# Substitutions in a minibinder against 2-C-methyl-D-erythritol 2,4-cyclodiphosphate synthase

The starting design is a helical minibinder of 63 residues that cannot be placed reliably on its target, 2-C-methyl-D-erythritol 2,4-cyclodiphosphate synthase. All structures and binding effects described here are computed, and only experiments could confirm them.

Target sequence: MMHSSKTNISYDFLSGIGFDVHALKLLDHDHHMMLCGIEVPTRYQLIAHSDGDVALHALVDALLGAIGAGDIGEHFPPSDLQWQNADSSQFVWQAMQLCHAKNAVLVNVDITVIGEHPKVGPHKSAMKEKLAQLLKLDPERINIKATTTEKLGFLGRSEGIAAQAIVSVKMPVKIT

Starting design: DKKLEREMNELSRRFFEVVQKNGDEEAEEGGTEIYSRFLKASEEERKRLVALAKELLKEAEAQ

Here is the predicted structure of the unmutated complex.
């Protein structure tokens, strides 16, 4: 039994996209912000009802979009006090439970962080490792990118930080 | 129906906290299975699944 290949299973391939932005407040001392599931040193504080991890929020929206389950605000409303100061990894965990319930299998993740600060490059390895643990996904299927807006607009003035995420999932097709 | 959904959301939060604290893979797998079945279940089965989640959490949190 364990030595034979499975019969053919057909799959639909679906994508979801997410985008989020949070305001930043410059502090007069060293601090850490949550970004891609890890603490990143910075002097900027995220302004949010949860831990403010903008990349995880975008990821949750992408996961929900891929399975047609709405958006993060429908599932984790900011007005609901049970989510106040919540760890954004919890939102990812619950979105993955929804994926599992629909038999959706995550294939890959691509995240872009948009802002002038903090610098993402030195943290990409740790971010990939954390995301792999949260998503139960091979780190080779996870990509993290960063870009600036060339000091243009509110992102360029460090008034905010944004993230985009895209995921792909596969879902088995019922063959009768 | 909304009462059971709120209850399961609270139980899911507690499962996440236990898994984060202890790395308890058995609790994670059990919680995932219960939640998955809850989403597809009738109201009567949802009541049973909430009770099962409470028992599993009680054991996992006692560690």
């Amino acid at each position: 039994m364990m030595h034979s290949s499975k019969t053919n299973i057909s799959y639909d391939f679906l994508s979801g996209i997410g985008f989020d932005v949070h305001a930043l407040k410059l502090l007069d001392h060293d601090h850490h912000m949550m970004l891609c599931g890890i603490e990143v040193p910075t002097r900027y504080q995220l302004i949010a009802h949860s831990d403010g991890d903008v990349a995880l929020h975008a990821l949750v929206d992408a996961l929900l979009g891929a399975i047609g389950a709405g958006d993060i605000g429908e599932h984790f409303p900011p007005s609901d006090l049970q989510w106040q100061n919540a760890d954004s990894s919890q939102f990812v965990w619950q979105a993955m439970q929804l994926c599992h319930a629909k038999n959706a299998v995550l294939v890959n993740v691509d995240i872009t962080v948009i802002g002038e600060h903090p610098k993402v490059g030195p943290h990409k390895s740790a971010m990939k490792e954390k995301l792999a643990q949260l998503l139960k996904l091979d780190p080779e299927r996870i990509n993290i990118k960063a870009t600036t807006t060339e000091k243009l607009g509110f992102l360029g003035r460090s008034e905010g930080i944004a993230a985009q995420a895209i995921v792909s999932v596969k879902m088995p097709v019922k063959i009768t | 129906d909304k009462k059971l959904e709120r209850e399961m959301n609270e139980l899911s939060r507690r499962f996440f906290e236990v898994v984060q604290k202890n790395g308890d893979e058995e609790a994670e797998e059990g919680g995932t299975e219960i939640y998955s079945r809850f989403l597809k279940a009738s109201e009567e089965e949802r009541k049973r699944l909430v009770a099962l989640a409470k028992e599993l959490l009680k054991e996992a949190e006692a560690q």

Each round makes one or more substitutions in the best design so far and is compared with that design. Substitutions are always in the binder, and residues numbered above 63 belong to the target.

## Round 1: S12N

S12N is predicted to boost binding greatly. The binder now takes up a defined position, with N12 in its first helix lying against target Q94 and hydrogen bonding to Q97. Asparagine reaches farther than serine, and its amide can both donate and accept hydrogen bonds, which probably suits this pair of glutamines. The substitution is carried forward.

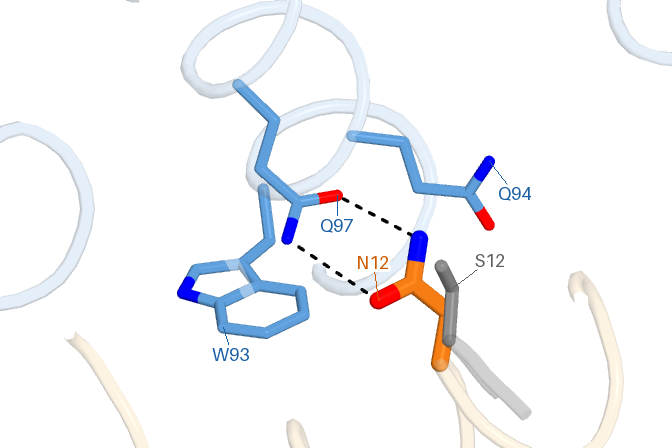
S12N is shown with target W93, Q94 and Q97, with the old side chain in gray, the new one in orange and target residues in blue. In every panel, a dashed line is a polar contact in that particular model; the text counts only contacts that most of the models share.

## Round 2: E10Q+N12I+R13Y

Together, E10Q+N12I+R13Y are expected to hurt binding badly. Beforehand, binder E10 grazes target Q82, N12 hydrogen bonds to Q97 and R13 rests on Q90. Afterward, the binder has no dependable placement. Losing the amide at position 12 is a plausible cause, but the three changes to the first helix cannot be separated. None is kept.

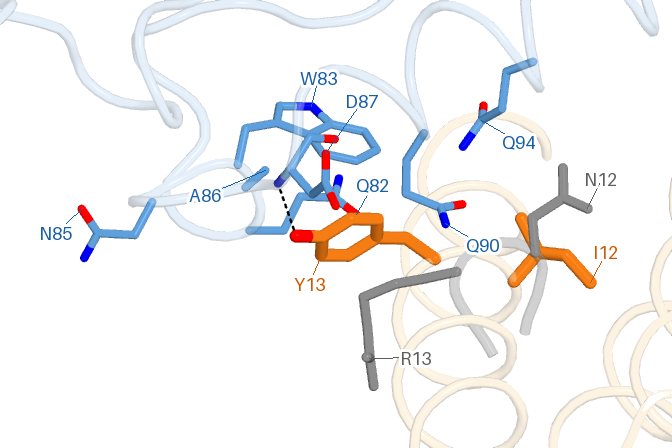
R13Y and N12I are shown with target Q82, W83, N85, A86, D87, Q90 and Q94.

## Round 3: N12A+F16N+G31Y

With N12A+F16N+G31Y, predicted binding is about the same. Binder A12 still touches target Q94 but cannot bond to Q97. Where F16 covered target D87, S89, Q90 and W93, N16 hydrogen bonds to Q90 and W93 and stays against the latter. In the second helix, G31 hardly reached Q97, whereas Y31 lies on both W93 and Q97. Binder E28 gains hydrogen bonds to those two residues, and T32 leaves Q97.

Gains and losses appear to cancel, suggesting that N12 is dispensable when other contacts compensate. The design with S12N alone remains the best so far.

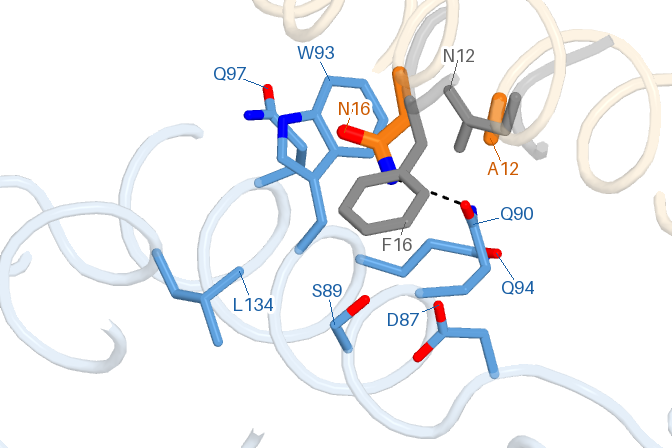
F16N and N12A appear beside target D87, S89, Q90, W93, Q94, Q97 and L134.

## Round 4: F16L

F16L is predicted to diminish binding sharply. The phenylalanine ring spans target D87, S89, Q90 and W93, and with leucine the binder's position becomes uncertain. In this design, the smaller side chain may cover too little surface, with nothing added to make up for it. F16 stays.

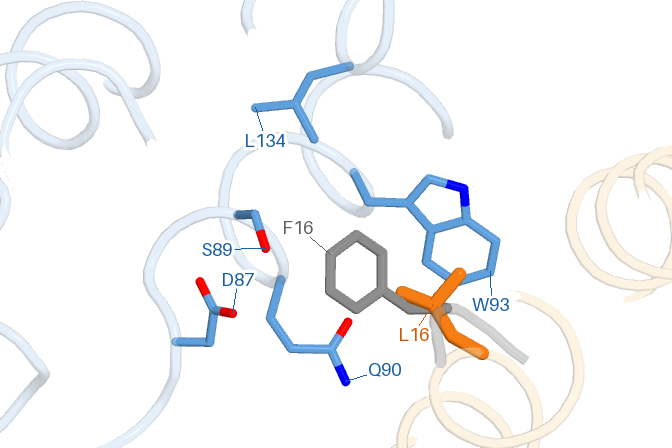
F16L is drawn with target D87, S89, Q90, W93 and L134.

## Round 5: L39F

L39F, in the second helix, is expected to hurt binding. Leucine makes a hydrophobic contact with target L98, while phenylalanine gives this up and only brushes H75. The rigid ring is probably too bulky to settle against L98, and it is not adopted.

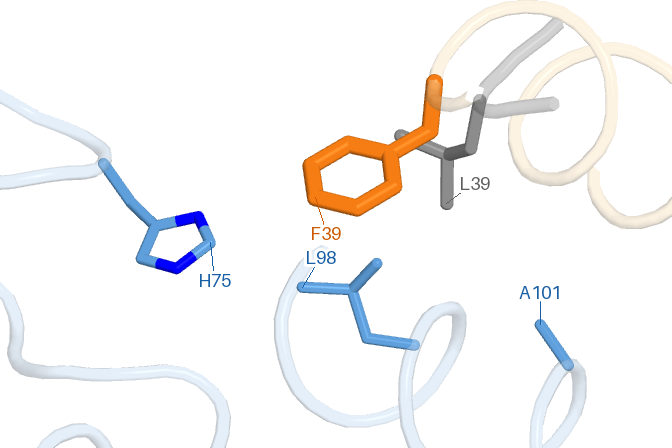
L39F is shown with target H75, L98 and A101.

## Round 6: Y35I

Y35I leaves predicted binding essentially unchanged. Isoleucine preserves the contact with target Q97 but lacks tyrosine's hydrogen bond to Q94, and binder T32 also comes away from Q97. The bond seems to add little here, perhaps because water can satisfy the same groups. Y35 is retained.

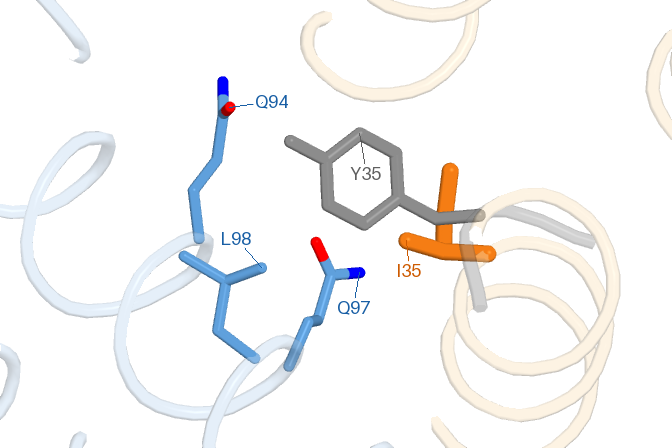
Y35I appears with target Q94, Q97 and L98.

## Round 7: N12L

N12L is expected to hurt binding severely. The contacts of N12 with target Q94 and Q97 give way to a complex with no settled arrangement. Leucine resembles asparagine in size and branching, but its side chain cannot hydrogen bond. Taken with the isoleucine and alanine variants, both accompanied by other changes, this suggests that larger nonpolar groups fit poorly beside these glutamines. N12 stays.

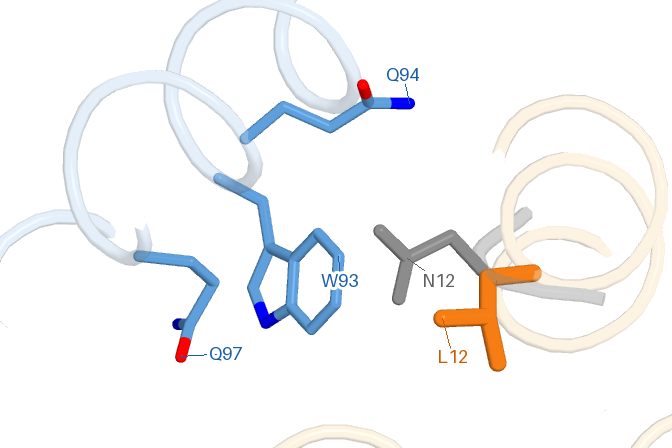
N12L is drawn beside target W93, Q94 and Q97.

## Round 8: L39V

Little change in binding is predicted for L39V. Valine, one carbon smaller, only skims target L98, on which leucine rests. Close packing here seems to matter little in this design, and the substitution is not taken up.

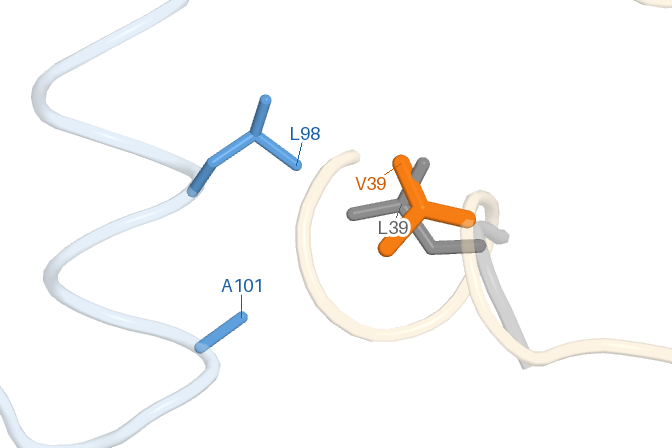
L39V is shown with target L98 and A101.

## Round 9: G31A

G31A is expected to help binding. Glycine makes marginal contact with target Q97, and alanine lightly touches both Q97 and W93. Nearby, binder E28 gains a hydrogen bond to W93. Alanine favors a helix more than glycine does, so part of the benefit may come from steadying the second helix. A31 joins N12 in the best design so far.

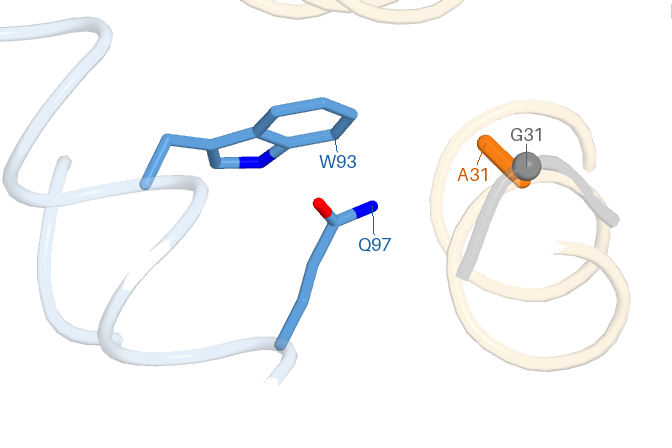
G31A appears beside target W93 and Q97.

## Round 10: F16L+Q20M+E28Y

The combination F16L+Q20M+E28Y is predicted to boost binding. L16 meets target S89, Q90 and W93, as F16 does in the preceding design. Q20 scarcely reached K130 and Q133, whereas M20 lies against both and against L134, with a backbone hydrogen bond to Q133. Y28 gives up glutamate's hydrogen bond to W93 and salt bridge with K136, but rests on both residues and hydrogen bonds to the L134 backbone.

Elsewhere, binder A31 closes onto W93, N9 gains a backbone hydrogen bond to Q90, and R6 loses one to Q82. The added packing may explain why leucine at position 16 is tolerated now, unlike in round 4, although no single substitution can be credited. All three are carried forward.

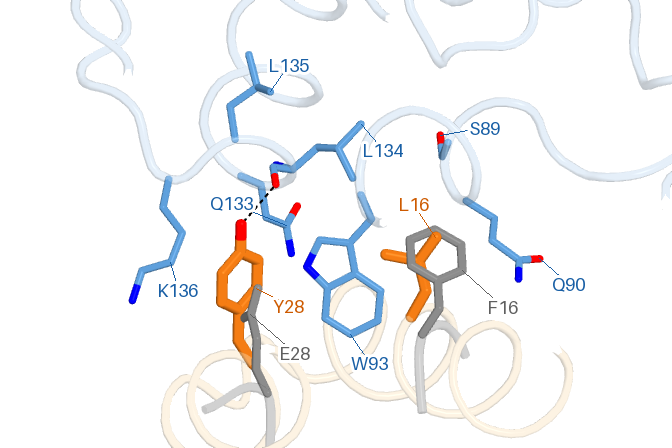
F16L and E28Y are shown with target S89, Q90, W93, Q133, L134, L135 and K136.

## Round 11: N9R

N9R is predicted to diminish binding substantially. In the first helix, N9 hydrogen bonds to target Q82 and Q94, sits against W83 and has a backbone bond to Q90. Arginine keeps only the Q94 bond and reaches the backbone of H75. The binder shifts, bringing its R13 onto Q82 and W83 while F15 leaves W93, L16 leaves S89 and M20 leaves K130. The long side chain probably cannot fit where asparagine does without displacing the helix. N9 is retained.

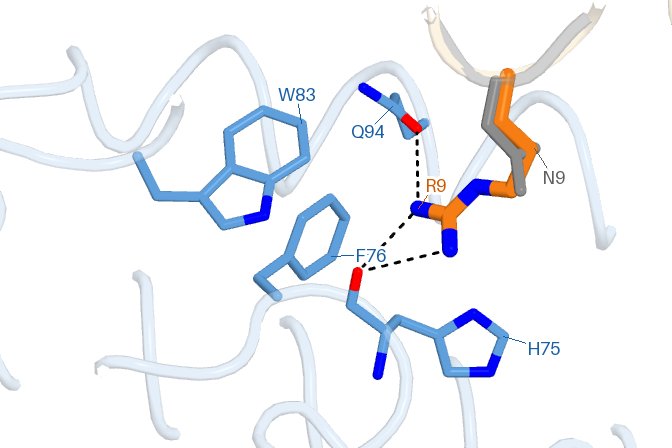
N9R is shown with target H75, F76, W83 and Q94, with the old binder laid onto the new pose.

## Round 12: E25N

E25N, in the second helix, is expected to help binding. Glutamate makes only glancing contact with target K136, whereas asparagine hydrogen bonds to it. A well-placed neutral group seems to be worth more here than an opposite charge that forms no salt bridge. N25 is carried forward.

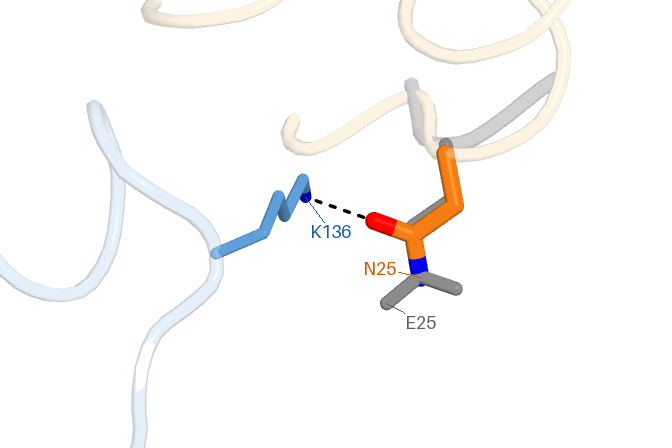
E25N is drawn with target K136.

## Round 13: N25Q

Lengthening the same side chain with N25Q is predicted to diminish binding. The hydrogen bond to target K136 fades to a faint contact, and binder F15 comes off W93. Glutamine and glutamate are both one methylene longer than asparagine and both miss the bond, which points to length as the deciding factor. N25 stays.

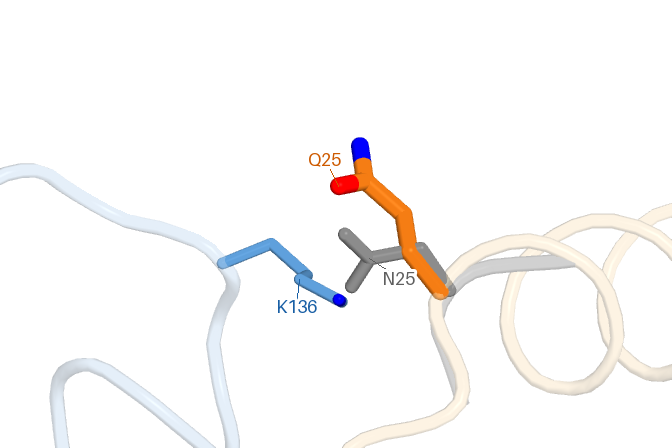
N25Q appears beside target K136.

## Round 14: M20A

M20A is expected to hurt binding greatly. Methionine reaches from the first helix to target K130, Q133 and L134, while alanine holds no lasting contact. Binder N12 also loses its bond to Q97, although Y35 gains packing against Q94. The result suggests that the long, flexible, nonpolar methionine is an important anchor, and it is retained.

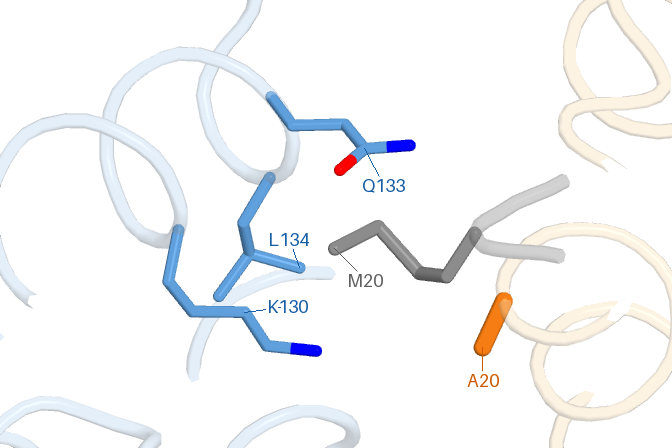
M20A is shown with target K130, Q133 and L134.

## Round 15: L16S

L16S is predicted to diminish binding steeply. Serine still touches target W93 but no longer covers S89 or Q90. In the binder's second helix, Y28 loses its hydrogen bond to the L134 backbone and Y35 its bond to Q94. Serine is probably too small to fill this central position and keep the neighboring contacts aligned. Polarity alone is a weaker explanation, since asparagine is tolerated in the round 3 combination. L16 stays.

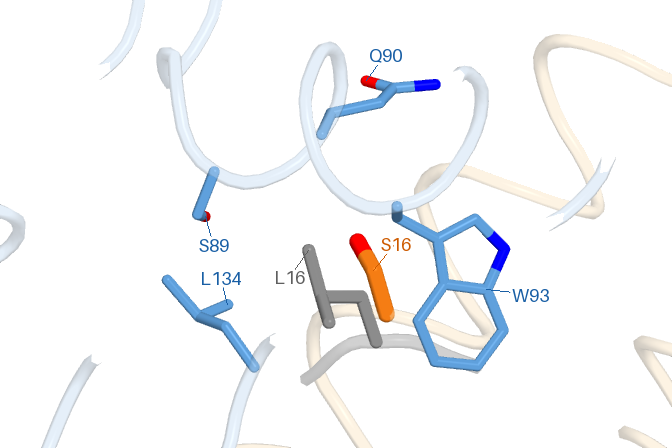
L16S is drawn with target S89, Q90, W93 and L134.

## Round 16: L39V

Made again in the current design, L39V is expected to help binding. Valine now maintains leucine's packing against target L98. Binder Y35 also reaches L98, K40 settles on A101, and E29 forms a salt bridge with K136. The smaller side chain may let the second helix seat more closely. Since it was neutral in round 8, its benefit appears to depend on the substitutions adopted in between. V39 is carried forward.

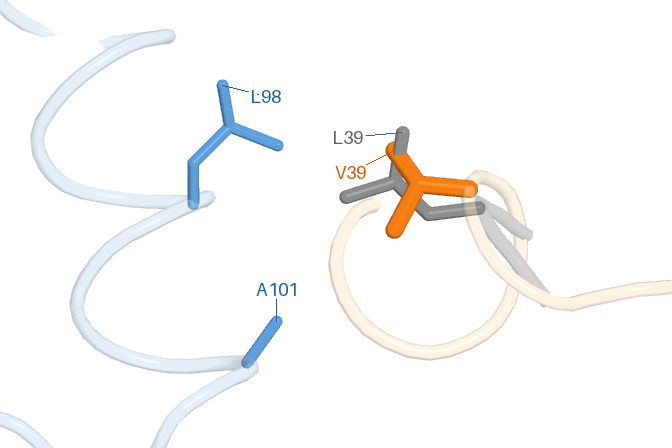
L39V appears with target L98 and A101.

## Round 17: M20S

M20S is expected to hurt binding severely. Of methionine's contacts with target K130, Q133 and L134, only a slight touch on K130 remains, and binder E29 loses its salt bridge with K136. Like alanine, serine seems too short for this patch, and its hydroxyl brings no evident compensation. M20 is kept.

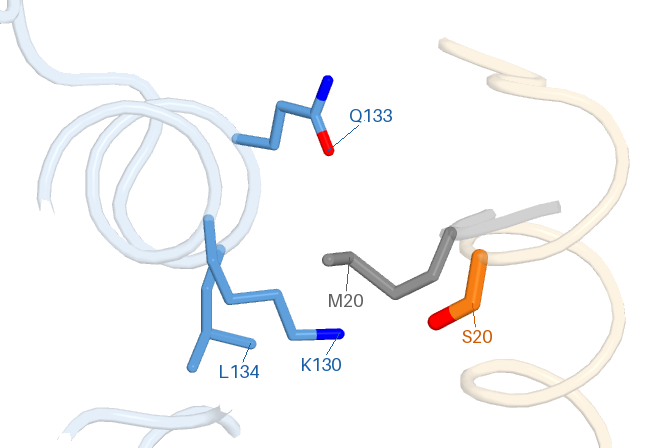
M20S is shown beside target K130, Q133 and L134.

## The final design

The best design overall comes from round 16 and carries S12N+F16L+Q20M+E25N+E28Y+G31A+L39V. It is predicted to bind far better than the starting design, and its interface is modelled with confidence.

Final design: DKKLEREMNELNRRFLEVVMKNGDNEAYEGATEIYSRFVKASEEERKRLVALAKELLKEAEAQ

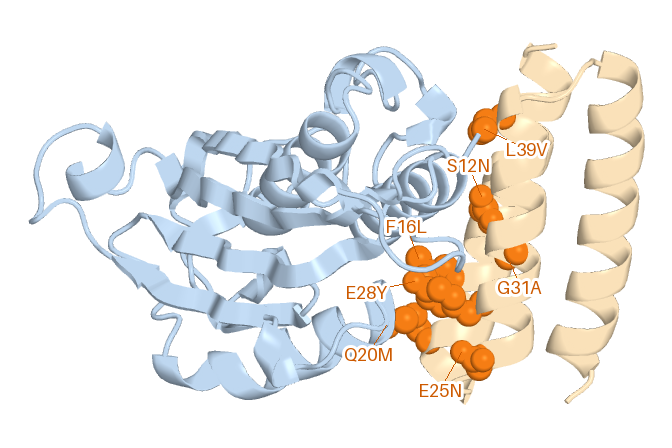
The whole final complex is shown with the target in pale blue, the binder in pale orange and the side chains that differ from the start as orange spheres.

## What this target wants from a binder

The predictions favor two helices that surround target W93 with largely nonpolar side chains, here binder F15, L16, V19, Y28 and A31. Position 16 does well with enough bulk to reach S89 and Q90 too, although leucine serves only after neighboring positions have changed. At position 20, a long methionine extends the interface over target K130, Q133 and L134. At position 31, alanine is preferred to glycine.

Around this center, short amides are favored: binder N9 for target Q82 and Q94, N12 for Q97, and N25 for K136, which also pairs with E29. Farther along the second helix, Y35 and a compact V39 cover target L98, while T32, E33, S36 and K40 line Q97, H100 and A101. Those last four binder positions are not tested by substitution.

The predictions argue against arginine at position 9, larger aliphatic residues at 12, serine at 16, small residues at 20, side chains longer than asparagine at 25 and phenylalanine at 39. Preferences at positions 16 and 39 depend on the rest of the interface, so they are best judged with the surrounding contacts in place.